# Recognition of an LptE family protein by a nanobody

The target is an LptE family protein from a Chitinophagaceae bacterium: MANTGCGVYRFADISIPDSIKTVKINYFENRAPYINPQLSPRLTDAVRQKIVQQTKLTQTNNDNADWVLDATITNYSVSTAGVSQGQAAQNRLTVTVHIVRLDQKGNKTVEYDISRNFDFPASQSITEAETAKFPEMIKGLTDDIFNRIFSDW

The starting nanobody, numbered sequentially, is: QVQLVETGGGLVQPGGSLRLSCAASGFTIGSYLMGWARQVPGKGLEWVSYITLADRTYYQSSVKGRFTISRDNAKSTVYLQMNSLKPEDTAVYYCARGGSSRGPRELLIGFAYWGQGTQVTVSS

The two are predicted to dock like this:
């Protein structure tokens, strides 16, 4: 495989306490003002798959799991990212996820906000931009979420 | 200004019920992690319950099945319904809010803002 930069070499140490064996990963609920119905299921599935493939944790539907991951999509929006001749030339799709990791063994909770932006030509519809950029956005968000939760970084 | 004001505490017999209310102002409660923590006499502060931005609820094992957290966004109020109360539930109960919804945060118990507390005493 060709070297594609940081994504290929971002396998830092995974930091999971030895006492943590199970994780419950709740569906990523979409509470963004603009609703994209594909985001929740695709992001949920991608995060679940990455955790199964890259950690020793057992995924469970049991509410008594050692860690519970509760996530909410809080922003999915398009804004103007660049202007040429007094008109929009670039637009920006922003996706933000708020994550709560409940540690039921340690009696504590950690919160995270994770965001990704993709810029696209203002002449392009949001549907076209989503088709072109969405897989990269899902992978980027999934990698960022995984690294925040499981790395010392 | 963020404010959290707890009410509804008091003296109750074992097996009884109380409902705590937390009036919130200065922010939209539906946009934040909200919850309850308690300070048990002679012990540290411990979490009791959370309600997330997705309206999922979580409970410490000692209260699960007896306590219910909820919120009413229109009234800017968070509730804790406490049923089947036990002497070990005696504590000062605090309403609390998580940190900024826009930044990474690791907090003890997970809360950045706290109310003044309300006393719950379970005694025969």

All structures and binding effects described here are computed predictions, not experimental measurements.

## Step 1

The starting nanobody, the first template, receives D to W at position 55, R to I at 56, G to N at 99 and R to N at 102. D55 forms a salt bridge with target R31, and R56 with target E29 and D70; G99's backbone hydrogen-bonds to target E111.

The variant's predicted affinity decreases sharply. No reliable complex emerges, perhaps because hydrophobic groups replace paired charges.

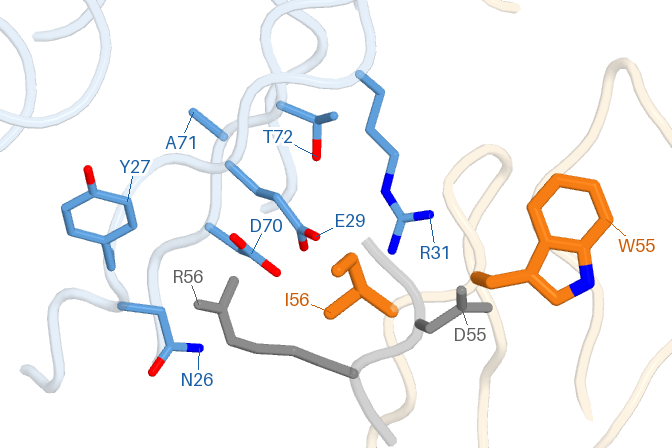
R to I at 56 and D to W at 55 near target E29, R31 and D70, with old side chains gray, new ones orange and target residues blue. Dashes in these pictures mark polar contacts in a single prediction; the text follows the consensus of the predictions, so the two can differ.

## Step 2

The substitutions are L to I at position 53, R to P at 56, S to G at 101 and P to S at 104. L53 rests against target T72 and H98, R56 holds its salt bridges, and P104 meets target R148.

The predicted consequence is much worse binding, with no dependable placement. Proline cannot replace arginine's charge and may distort CDR2.

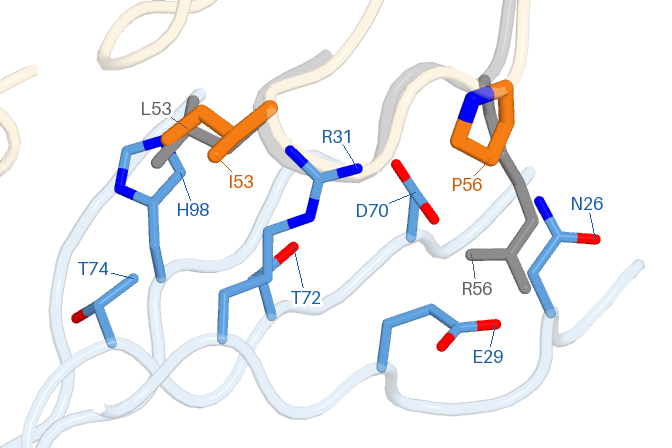
R to P at 56 and L to I at 53 near target E29, D70, T72 and H98.

## Step 3

CDR3 receives G to E at position 98, S to T at 101 and R to D at 102. G98 grazes target E111, and S101 target H98 and D113.

After these substitutions, the binder is expected to show a large loss in affinity. Its position is uncertain, but target E111 and D113 may repel the added acids.

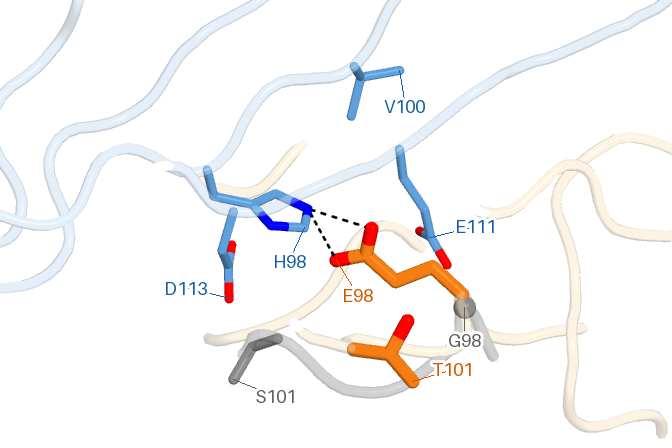
G to E at 98 and S to T at 101 near target H98, E111 and D113.

## Step 4

This step combines Y to K at position 58, Y to L at 59, G to Y at 99 and R to K at 105. Y58 hydrogen-bonds to target N26 and D70 and covers target V68 and L102; G99 bonds to target E111.

The computed verdict: much worsened. No convincing arrangement results, plausibly in part because lysine cannot supply both ring packing and a hydroxyl.

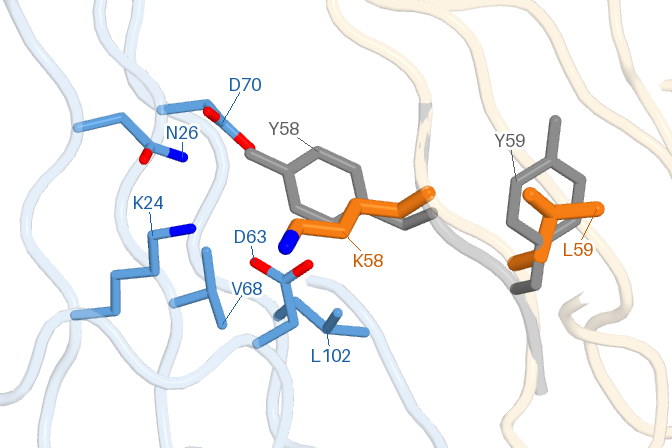
Y to K at 58 and Y to L at 59 near target N26, V68, D70 and L102.

## Step 5

The substitutions are A to H at position 54 and P to E at 104. A54 lies against target E29, its backbone bonding to target R31 and T72; P104 touches target R148.

The variant is predicted to bind far less avidly than the template. Its contacts are unresolved, though histidine may crowd the closely fitted CDR2 backbone.

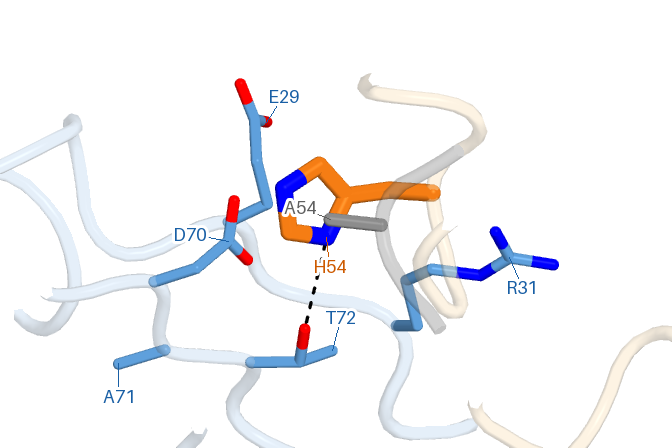
A to H at 54 near target E29, R31 and T72.

## Step 6

The binder receives Y to T at position 50, T to Y at 52, L to Y at 53 and G to P at 103. Y50 contacts target L102 and T109, T52 hydrogen-bonds to target D70, and L53 meets target T72 and H98.

Predicted affinity decreases greatly, and no trustworthy complex forms. Redistributing bulk along CDR2 may spoil its fit against the target's strands.

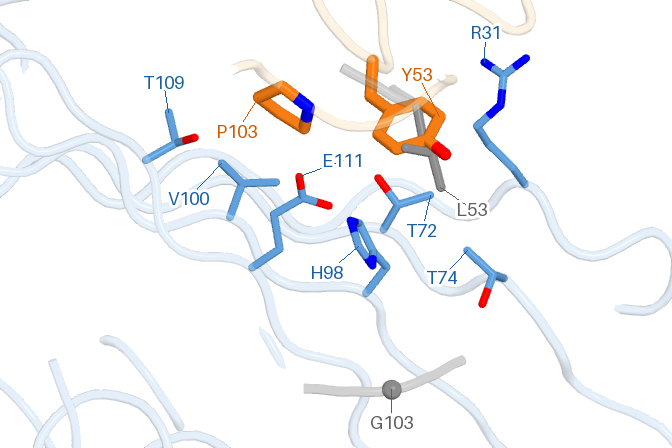
L to Y at 53 and G to P at 103 near target T72, H98 and E111.

## Step 7

CDR3 receives S to G at position 100 and R to S at 102. S100 brushes target D113, while R102 has no lasting partner.

The modelled consequence is much better binding, and this variant becomes the template. G100 only grazes target H98 and E111, and S102 remains free, although binder L53 gains a backbone hydrogen bond to target R31. The local contacts do not explain so large a gain.

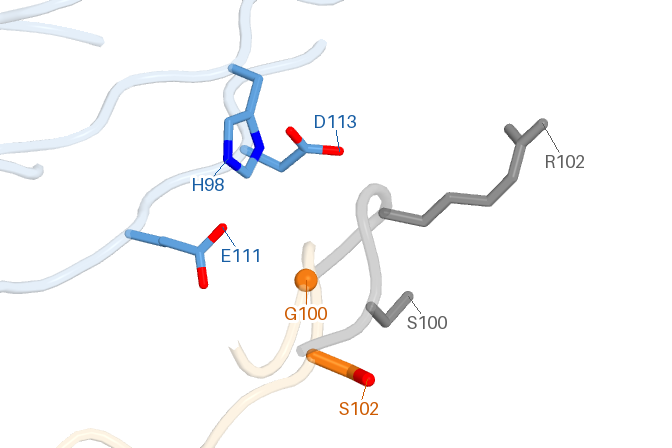
S to G at 100 and R to S at 102, with target H98, E111 and D113.

## Step 8

The substitutions are R to H at position 56, P to E at 104 and R to Q at 105. R56 pairs with target E29 and D70 and bonds to target Y27's backbone. P104 now lacks a steady partner, and R105 lies near target R148.

After these changes, the binder shows a predicted gain in affinity and becomes the template. H56 hydrogen-bonds to target N26 and D70, E104 skims target V110 and E111, and Q105 is free. Compact hydrogen bonding at 56 or reduced repulsion at 105 could be responsible.

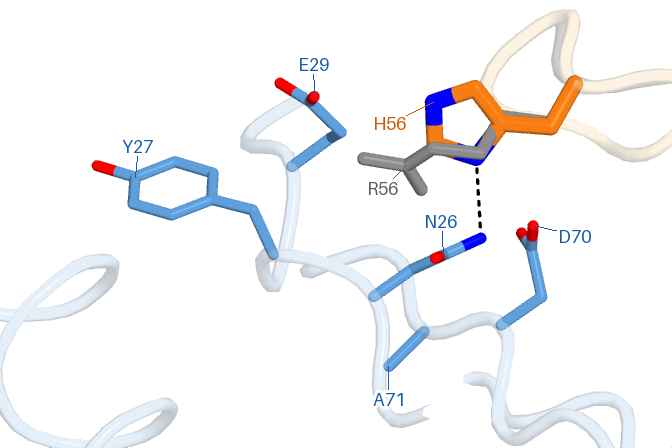
R to H at 56 near target N26, E29 and D70.

## Step 9

This step pairs L to I at position 33, in CDR1, with Y to S at 50. L33 lies against target V100 and E111, and Y50 against target L102 and T109.

The predicted verdict: much worsened. I33 keeps leucine's partners and adds target T109, which S50 scarcely reaches. Losing the ring probably costs more than the new contacts repay, including binder W47's with target L102.

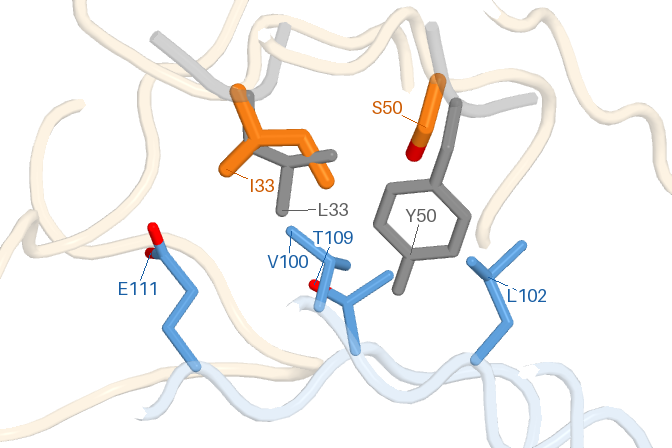
L to I at 33 and Y to S at 50 near target V100, L102, T109 and E111.

## Step 10

The binder receives A to R at position 54, G to N at 98 and E to V at 104. A54 touches target E29; G98 and E104 graze target E111.

The variant is expected to bind far less avidly than the template. It has no reliable placement, and crowding at 54 is again a possibility.

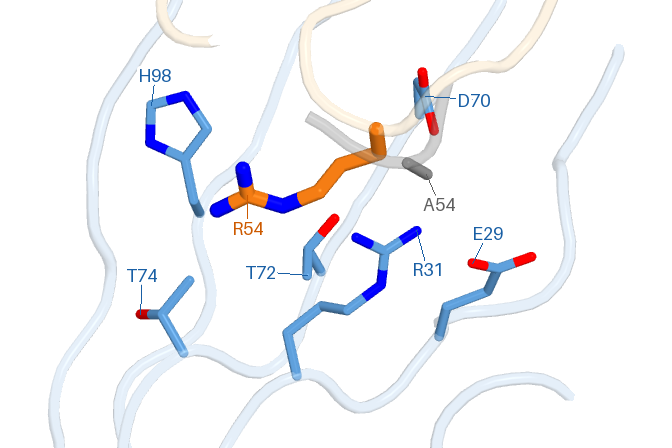
A to R at 54 near target E29, R31 and T72.

## Step 11

The substitutions are T to S at position 52, Y to H at 58, Y to F at 59 and G to T at 100. T52 and Y58 hydrogen-bond to target D70, and Y58 also to target N26; the others make glancing contacts.

Computed affinity decreases steeply. H58 still meets target V68 and L102, but neither it nor S52 keeps those hydrogen bonds, suggesting that packing alone is insufficient.

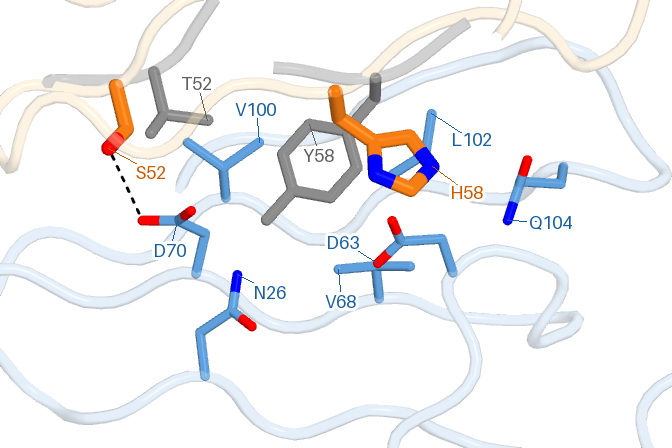
Y to H at 58 and T to S at 52 near target N26, V68 and D70.

## Step 12

This step combines L to S at position 33, H to R at 56, E to I at 104 and I to N at 109. L33 contacts target V100 and E111, H56 bonds to target N26 and D70, and I109 leans on target N107.

The predicted consequence is far worse binding. R56 pairs with target D70 and I104 reaches target Y112 and R148. However, S33 trades packing for a hydrogen bond to target E111, and N109 disengages, so lost nonpolar contact may contribute.

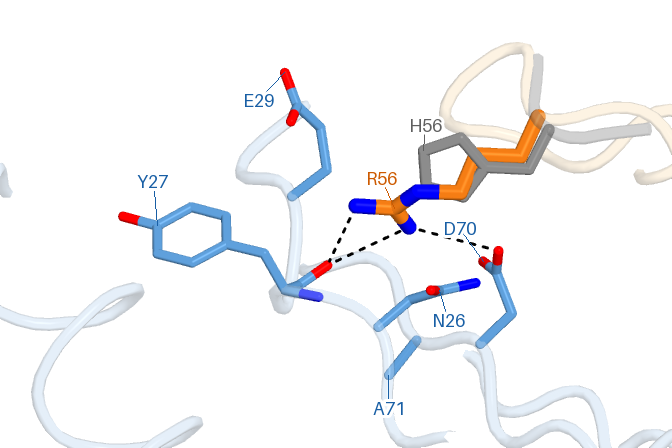
H to R at 56 near target N26, Y27 and D70.

## Step 13

Starting residues return through H to R at position 56, G to S at 100, S to R at 102 and E to P at 104. Of the outgoing residues, only H56 engages firmly, at target N26, E29 and D70.

After these reversions, the binder shows a large predicted loss in affinity. Yet R56 pairs with target D70, R102's backbone bonds to target D113, and P104 meets target Y112 and R148. These added contacts leave the loss unexplained.

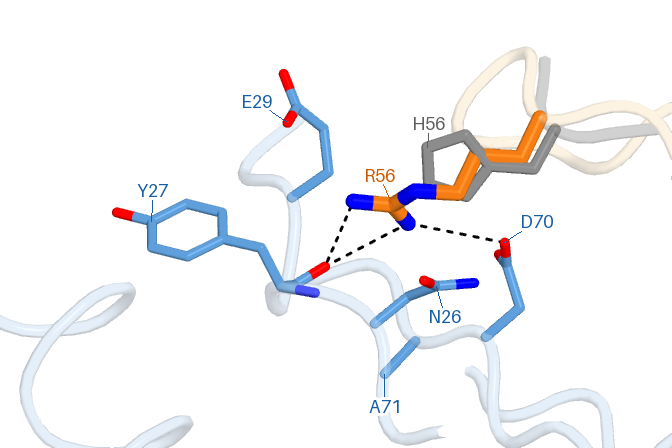
H to R at 56 beside target N26, E29 and D70.

## Step 14

The substitutions are H to R at position 56, G to S at 100, E to P at 104 and E to D at 106. H56 bonds to target N26 and D70; the others touch lightly, E106 at target K108.

The computed verdict: worsened. R56 regains salt bridges to target E29 and D70 but lacks the hydrogen bond to target N26, and D106 is free. Charge pairing at 56 apparently guarantees no advantage.

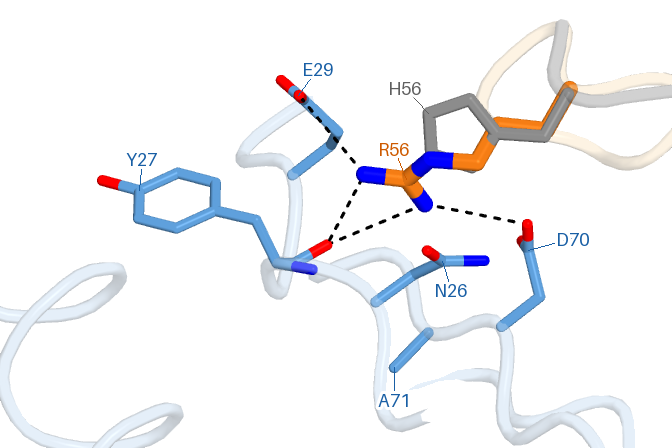
H to R at 56 among target N26, Y27, E29 and D70.

## Step 15

The binder receives A to W at position 54 and S to N at 101. A54 rests on target E29, and S101 on target D113.

The variant is predicted to bind much less avidly than the template, with no credible complex. Every bulky residue tried at 54 shares this result, suggesting limited room, although none is tested alone.

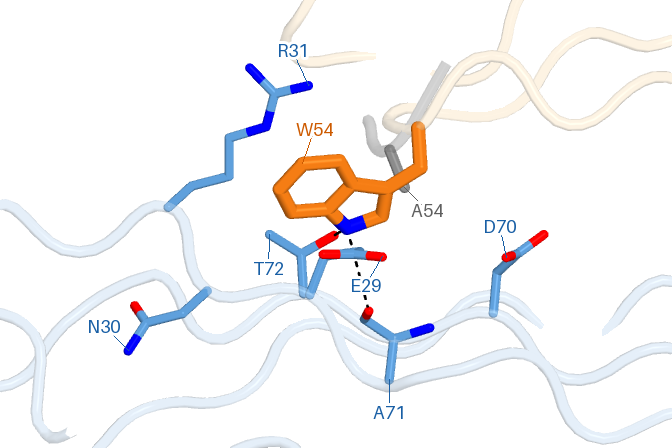
A to W at 54 near target E29, R31 and T72.

## Step 16

The substitutions are G to D at position 30, A to S at 54, H to N at 56 and I to L at 109. G30 is free, A54 touches target E29, H56 bonds to target N26 and D70, and I109 meets target N107.

Predicted affinity increases, and the variant becomes the template. S54 hydrogen-bonds to target T72 and the backbone of target A71. N56 retains only target D70, L109 keeps target N107, and D30 stays free. Serine plausibly adds bonds without crowding, though its contribution is not isolated.

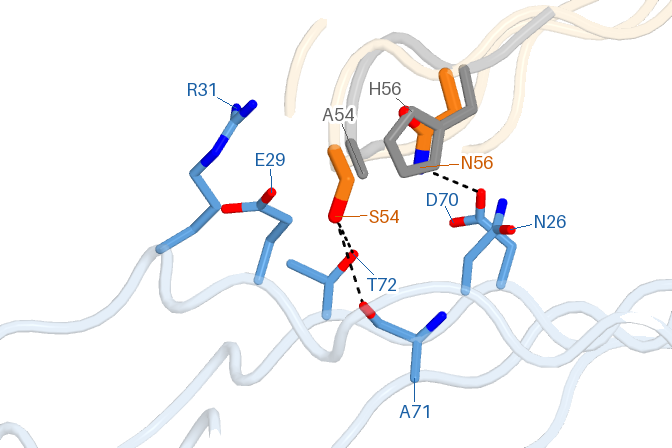
A to S at 54 and H to N at 56 near target D70, A71 and T72.

## What the target wants

The best design carries forward steps 7, 8 and 16 and is predicted to bind far better than the start: QVQLVETGGGLVQPGGSLRLSCAASGFTIDSYLMGWARQVPGKGLEWVSYITLSDNTYYQSSVKGRFTISRDNAKSTVYLQMNSLKPEDTAVYYCARGGGSSGEQELLLGFAYWGQGTQVTVSS

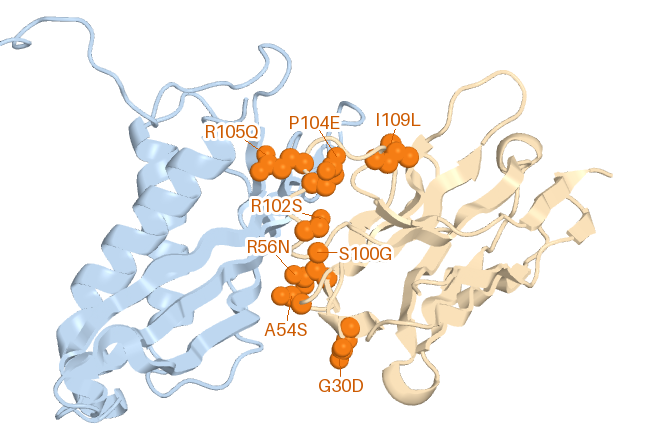
The final complex, with the target pale blue, the binder pale orange and side chains differing from the start as orange spheres.

The predictions favor an interface carried by CDR2. Binder T52, N56 and Y58 surround target D70 with neutral hydrogen-bonding groups, while position 54 suits a small residue such as serine. Aromatic Y50 and Y58 cover target L102, and aliphatic side chains at binder 33, 53 and 109 supply further packing. In CDR3, G99's backbone bonds to target E111, and glycine at 100 together with serine at 102 is favored despite little direct contact.

The predictions discourage bulk at 54, loss of the tyrosines at 50 and 58, added acids at 98 and 102, and a return to arginine at 56. Because every step combines substitutions, these single-position preferences remain inferences.